User: The target is the bifunctional dTTP/UTP pyrophosphatase methyltransferase of Octopus vulgaris.

Target sequence: MLQPIITEINSLRIILASASPRRKQILENVGMSIEVVPSTFEENLEQSAFPTPADYAKATARGKAIEVARRLGVSEKQSGDSVKPPPDIVIGADTIITVGDKIYGKPKDREDAKNTLTQLSGKSHMAITGLVVVTPASWKVGKLFVEDNKPPLCVSECHEVTKVFMTDLAPEIMNSYLDSGEFNGRAGAYSIQGLAGSFIEAVDGDFYNVVGLPLHRFCRELLHICMTKQD

Starting minibinder: MTPNQREAARIKAYAQGMRAEFIRRRGAGDTTPATLLILDAFDLLFSWVDDPDDGELMMENIRILLALIERRVAKANQ

Co-folded model of the target and the binder:
């Protein structure tokens, strides 16, 4: 989907504001040249402040992308000879697992992982990713974001929902998975590309969304930005 | 003209006097960050009102940007 304009895309300075090696790999697999700059945004927004889990995920993704965009100087004029040009695009993402209104992020420890997997066992759940793309305001794409004493930015944001079906986890399956440590660092305490793939019955929606970045939706948003921008 | 195009034209007409004043200040030697941020915001506003896509998001952005400019101008005139 990106290949017809991949040279134009790769002429841009594109930042992934995420430490996730999975998100990096997804984007590189479709031919993108990206620079990884992990965000320092604290992921402690109050969930009750948001009408839906999707709004919470988008707000967290926006916080990550804006923090990196400001630190790297998106929309700022390049000063001096020794620095790279400002980034053109900063990508933020945040993935959560939900059952109803309950949000399951990355487990704190084995006990938290066990509690999470117990709630997912034998049920369907949603993988929800908030996706945010920050661009210079001069591109005239996205919603204006303003701050005191800073140049305006533009923000294009969306979310993607994928339904995931997990089989009943017998105690020995549960304990074996927890002992593996694969739950560490994974929203919902599982990694579909790892051992947990053996107990996922089905996926309804974008598989890459469950991995951590909704690839088709991202490509649609990026193409829209590239076709609409004013440069 | 659509209602949005008329609003964009009114915003442009309203903003021209303020922009001219800050262009004059820069020409008189005011290169402070506050003045330069104001002029950059005017350049952006005018690029949008000169080619207003007839969409609600574009008009919302124009209104937000004008409000930002007004706050910055008021602060610069204190």
């Amino acid at each position: 989907m990106l290949q017809p304009i991949i040279t134009e895309i790769n002429s841009l300075r594109i930042i992934l504001a995420s430490a996730s090696p999975r998100r990096k790999q997804i984007l590189e697999n479709v031919g993108m040249s990206i620079e990884v700059v992990p965000s320092t945004f604290e992921e402690n927004l109050e969930q009750s402040a948001f009408p839906t889990p999707a709004d919470y995920a988008k707000a967290t993704a926006r916080g990550k992308a804006i923090e990196v965009a400001r630190r790297l100087g998106v929309s700022e004029k390049q000063s001096g000879d020794s620095v790279k040009p400002p980034p053109d695009i900063v990508i933020g993402a945040d993935t959560i697992i939900t059952v109803g209104d309950k949000i399951y992020g990355k487990p704190k420890d084995r006990e938290d992982a066990k509690n999470t997997l117990t709630q997912l066992s034998g049920k369907s759940h949603m993988a929800i990713t908030g996706l945010v793309v920050v661009t210079p305001a001069s591109w005239k794409v996205g919603k204006l974001f303003v701050e005191d004493n800073k140049p305006p930015l533009c923000v294009s944001e969306c979310h993607e929902v994928t339904k995931v079906f997990m089989t009943d986890l017998a105690p020995e399956i549960m304990n074996s998975y927890l002992d593996s440590g694969e739950f560490n660092g994974r929203a919902g305490a599982y990694s579909i590309q790892g051992l947990a793939g053996s107990f996922i019955e089905a996926v309804d929606g974008d598989f890459y969304n469950v991995v951590g970045l909704p690839l088709h939706r991202f490509c649609r948003e990026l193409l829209h930005i590239c076709m609409t921008k004013q440069d | 003209m659509t209602p949005n195009q008329r609003e964009a034209a009114r915003i442009k007409a309203y903003a021209q006097g303020m922009r001219a004043e800050f262009i004059r200040r820069r020409g008189a030697g005011d290169t402070t960050p506050a003045t330069l941020l104001i002029l950059d915001a005017f350049d952006l506003l005018f690029s949008w009102v000169d080619d207003p896509d007839d969409g609600e998001l574009m008009m919302e952005n124009i209104r937000i940007l004008l409000a930002l400019i007004e706050r910055r101008v008021a602060k610069a005139n204190q």

All structures and binding changes here are computational predictions, not observations.

What does p.Asp51Tyr/p.Ile64Val do to the binder?

Expert: Predicted binding is about unchanged, so the starting design remains the running best. Val64 covers target Leu144 and Val146 as isoleucine did, and binder position 51 only grazes the target either way. Binder Glu60 loses its salt bridge to target Lys143.

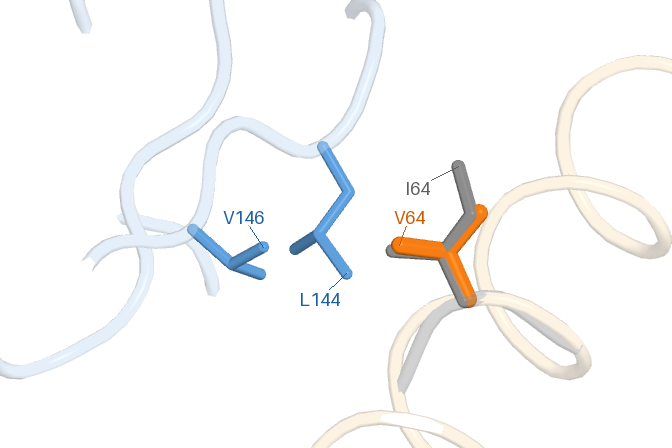
The p.Ile64Val edit, with the old side chain gray, the new one orange, and target Leu144 and Val146 blue. Here and below, any dashes link polar atoms that lie close in one sampled model; the description keeps to bonds found in a majority of the models.

User: What about p.Leu68Phe?

Expert: This is expected to be a stronger binder and becomes the running best. Leucine rested on target Val146; the ring also reaches Pro152, probably covering more nonpolar surface. Binder Leu37 and Leu44 gain contacts with target Lys150 and Ser138, respectively, and binder Arg72 trades backbone hydrogen bonds for a salt bridge to target Asp148.

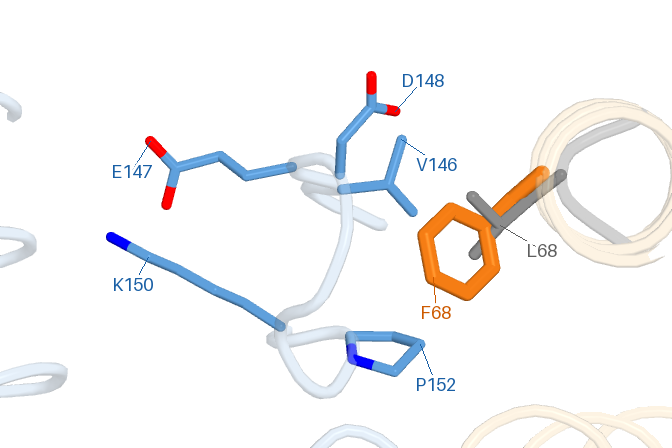
The p.Leu68Phe edit beside target Val146 and Pro152.

User: And p.Leu37Phe?

Expert: The calculation disfavors it, so Leu37 stays. Both side chains lie against target Asn149 and Lys150, but binder Phe68 loses target Pro152 and binder Arg72 loses its salt bridge. The extra bulk may shift how the binder sits.

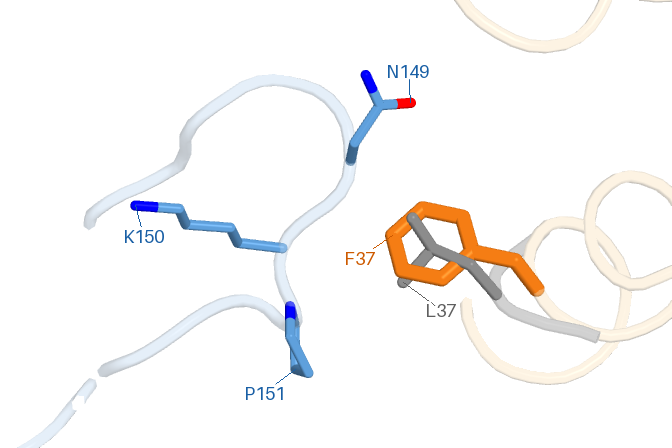
The p.Leu37Phe edit near target Asn149, Lys150 and Pro151.

User: How does p.Ser47Lys fare?

Expert: It comes out about level, and Ser47 is kept. A backbone hydrogen bond to target Lys140 gives way to bonds with the backbone of target Ser138 and Gln230, while binder Asp51 picks up Lys140. This looks like an even trade.

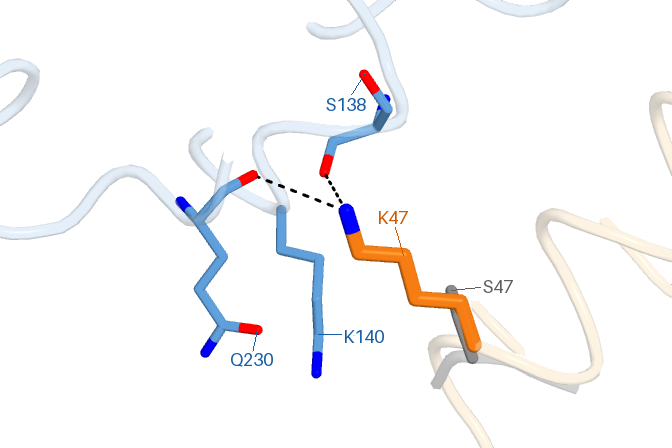
The p.Ser47Lys edit with target Ser138, Lys140 and Gln230.

User: What happens with p.Leu57Phe/p.Phe68Met?

Expert: A weaker binder is expected, and neither edit is kept. Position 57 still meets target Gly142 and Lys143, and position 68 target Val146 and Pro152. However, binder Leu37 loses target Lys150, and binder Arg72 returns from its salt bridge to backbone bonds. Flexible methionine may replace the ring poorly, but either edit could be responsible.

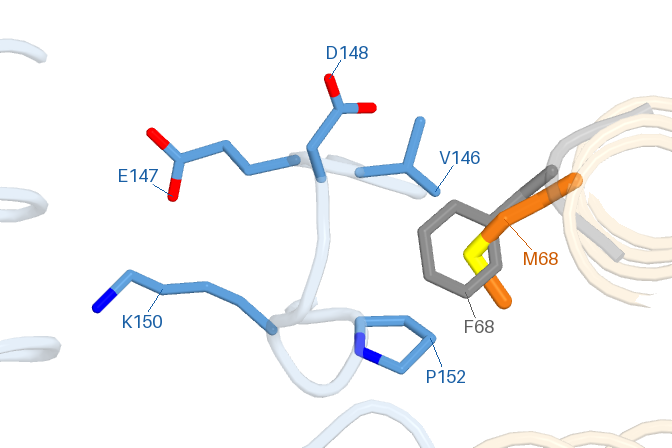
The p.Phe68Met edit beside target Val146 and Pro152.

User: And p.Ser47Pro/p.Trp48His?

Expert: The calculation strongly disfavors the pair, which is dropped. Ser47 bonded to target Lys140, and Trp48 lay against target Lys140 and Leu144. The variant cannot be placed reliably, so its contacts are unknown. Proline may distort the binder's second helix, and histidine offers less nonpolar surface.

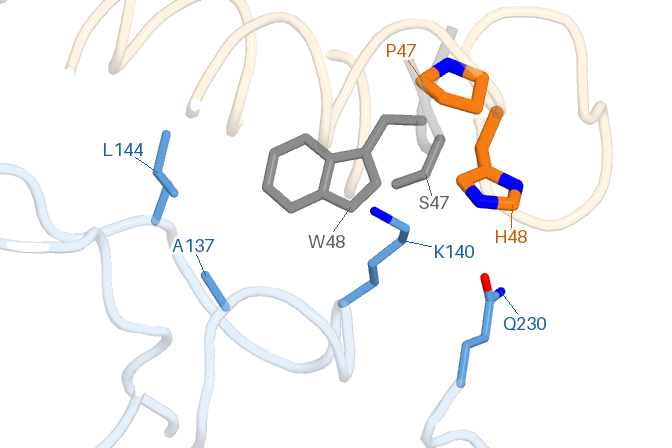
The p.Ser47Pro/p.Trp48His edits near target Ala137, Lys140 and Leu144.

User: What does p.Leu65Phe/p.Phe68Tyr do?

Expert: It is expected to give a much weaker binder, so the running best stands. Phe65 keeps target Leu144 and adds Pro152, while Tyr68 loses that proline and retains only target Val146. Binder Ile64 loses Val146, and binder Leu37 loses target Lys150. The two rings may compete for space.

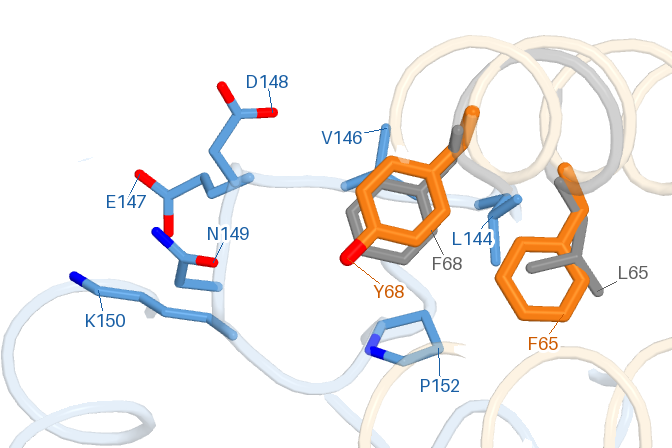
The p.Leu65Phe/p.Phe68Tyr edits with target Leu144, Val146 and Pro152.

User: How about p.Leu65Trp?

Expert: This is heavily disfavored by the calculation, and Leu65 stays. Leucine sat against target Leu144, whereas tryptophan yields no dependable binding arrangement. The site probably lacks room for so large a ring.

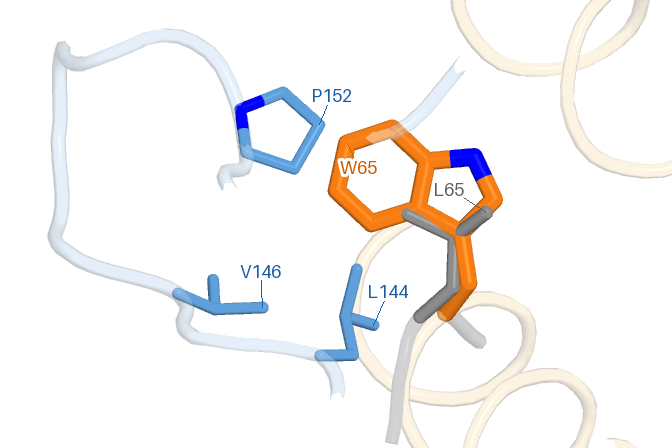
The p.Leu65Trp edit near target Leu144, Val146 and Pro152.

User: And p.Leu44Asp/p.Ile64Trp?

Expert: A far weaker binder is expected, and both edits are discarded. Leu44 touched target Ala137, Ser138 and Pro152, and Ile64 touched target Leu144 and Val146. The new complex is too uncertain to read. Burying aspartate's charge could be costly, as could tryptophan's bulk.

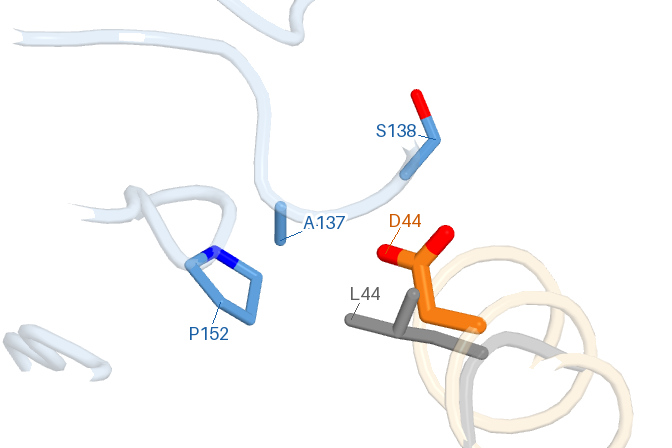
The p.Leu44Asp edit with target Ala137, Ser138 and Pro152.

User: What comes of p.Trp48Tyr/p.Ile64Glu?

Expert: The calculation favors it, and both edits join the running best. Tyr48 keeps target Lys140, gives up Leu144, and now touches target Ala137 and hydrogen-bonds to its backbone. Glu64 still lies on target Leu144 and Val146, presumably through its nonpolar stem. Binder Ser47 adds a hydrogen bond to target Lys140, while binder Asp51 gains a salt bridge to that lysine and a hydrogen bond to target Gln230. The smaller ring may let this polar network form, though the trial isolates neither edit.

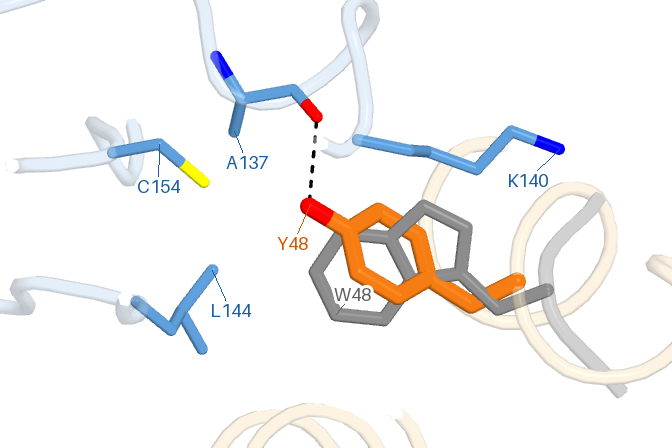
The p.Trp48Tyr edit among target Ala137, Lys140, Leu144 and Cys154.

User: What about p.Leu44Met?

Expert: It is expected to be a much weaker binder, so Leu44 remains. Methionine keeps target Ala137 and Ser138 but misses Pro152. This suggests that leucine's branched shape matters as well as its hydrophobicity.

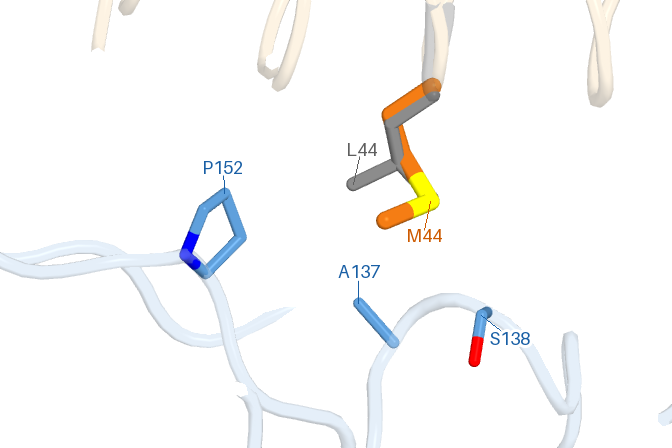
The p.Leu44Met edit beside target Ala137, Ser138 and Pro152.

User: And p.Glu64Asp/p.Leu65Ile?

Expert: The pair is strongly disfavored by the calculation and left behind. The shorter Asp64 only brushes target Lys143, Leu144 and Val146, where glutamate rested on the latter two. Ile65 still meets target Leu144. Lost reach is a plausible cause, although isoleucine's different branching may contribute.

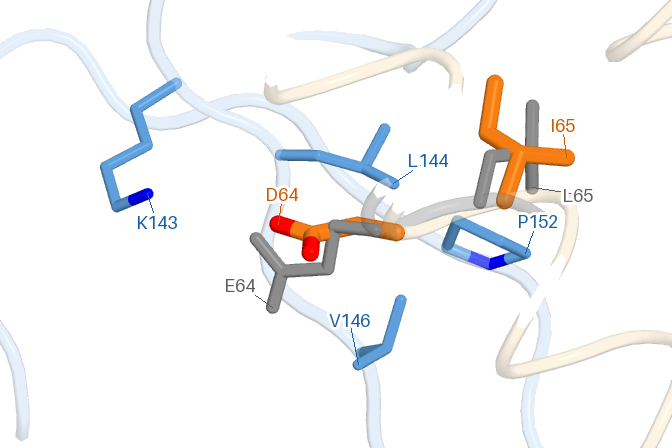
The p.Glu64Asp/p.Leu65Ile edits near target Lys143, Leu144 and Val146.

User: How does p.Thr32Ser/p.Arg72Gln fare?

Expert: A stronger binder is expected, making this the running best. Binder loop position 32 has no lasting target contact before or after. Arg72 had a salt bridge to target Asp148 and a hydrogen bond to Asn149; Gln72 hydrogen-bonds to Asp148 and the Asn149 backbone. Binder Arg71 and Lys75 now form salt bridges to Asp148. Glutamine may make room for them, but the edits' separate effects are unknown.

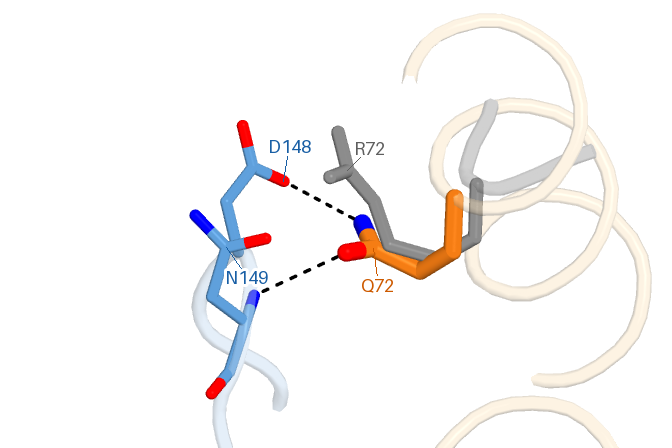
The p.Arg72Gln edit with target Asp148 and Asn149.

User: What does p.Phe68Tyr do alone?

Expert: The calculation shows no clear preference, so Phe68 stays. Tyrosine keeps target Val146 and Pro152 and adds a hydrogen bond to the target Lys150 backbone, perhaps just repaying the cost of taking its hydroxyl out of water. This points toward Phe65 as the problem in the earlier pairing, although the surrounding design has since changed.

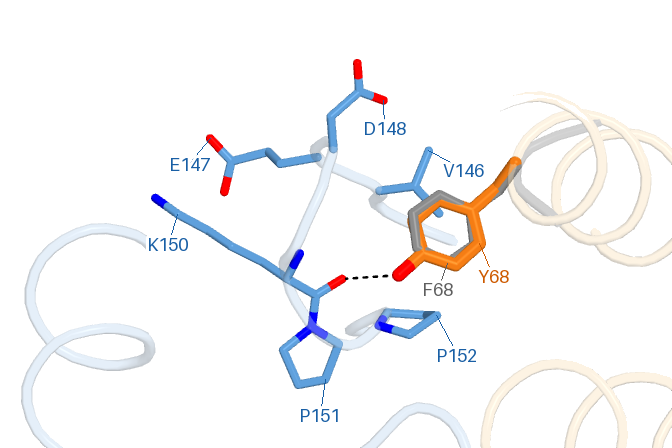
The p.Phe68Tyr edit beside target Val146, Lys150 and Pro152.

User: And p.Asn61Gln/p.Gln72Leu?

Expert: This is expected to be a weaker binder and is not kept. Asn61 bonded to the backbone of target Gly142 and Leu144; Gln61 holds only Leu144 and no longer touches target Lys143. Leu72 rests on target Asn149 without glutamine's hydrogen bonds. Binder Leu65 gains target Pro152, but binder Tyr48, Leu57 and Lys75 lose contacts with target Ala137, Lys143 and Asp148, respectively. Polar losses at either edited site could explain the result.

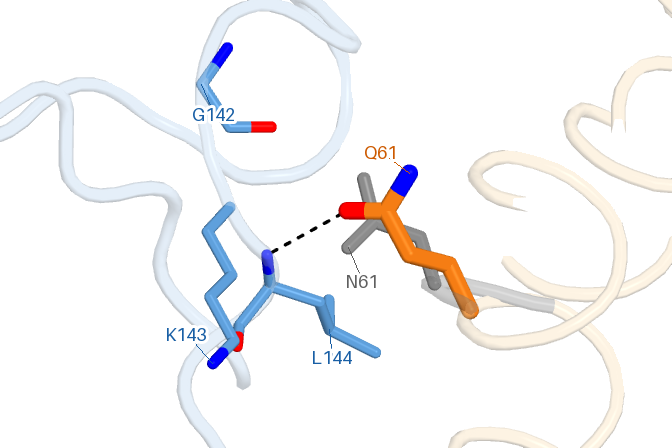
The p.Asn61Gln edit near target Gly142, Lys143 and Leu144.

User: What about p.Gln72Glu?

Expert: Predicted binding is much the same, and Gln72 is retained. Glutamate keeps the bond to the target Asn149 backbone but puts a like charge beside target Asp148, which loses its salt bridge to binder Arg71. A new hydrogen bond from binder Lys75 to Asn149 may compensate.

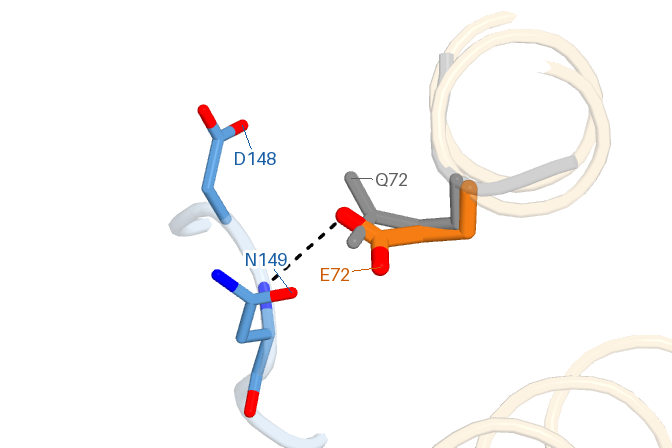
The p.Gln72Glu edit with target Asp148 and Asn149.

User: Which design is best overall, and what does this target want?

Expert: The best carries p.Thr32Ser/p.Trp48Tyr/p.Ile64Glu/p.Leu68Phe/p.Arg72Gln. It is expected to be a far stronger binder than the start, with a confidently modelled interface.

Its sequence: MTPNQREAARIKAYAQGMRAEFIRRRGAGDTSPATLLILDAFDLLFSYVDDPDDGELMMENIRELLAFIERQVAKANQ

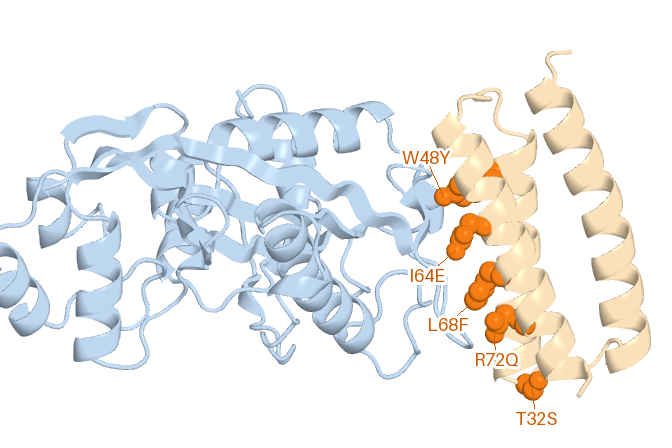
The whole final complex, target pale blue and binder pale orange, with side chains that differ from the start as orange spheres.

The predictions favor a closely fitted nonpolar core: binder Leu44 against target Ala137 and Pro152, binder Leu65 against target Leu144, and phenylalanine or tyrosine at binder position 68 across target Val146 and Pro152. Binder position 64 appears to need enough nonpolar surface to meet target Leu144 and Val146.

Around that core, they favor polar partners: binder Tyr48 and Asn61 for the target backbone, binder Ser47 and Asp51 for target Lys140, and binder Arg71, Gln72 and Lys75 for target Asp148. Lysine at 47 and glutamate at 72 are tolerated.

In the binder, they disfavor phenylalanine at 37, methionine at 44 and tryptophan at 65. Aspartate at 44 or 64, proline at 47, glutamine at 61, phenylalanine at 65, methionine at 68 and leucine at 72 also look risky, though that evidence comes only from paired edits.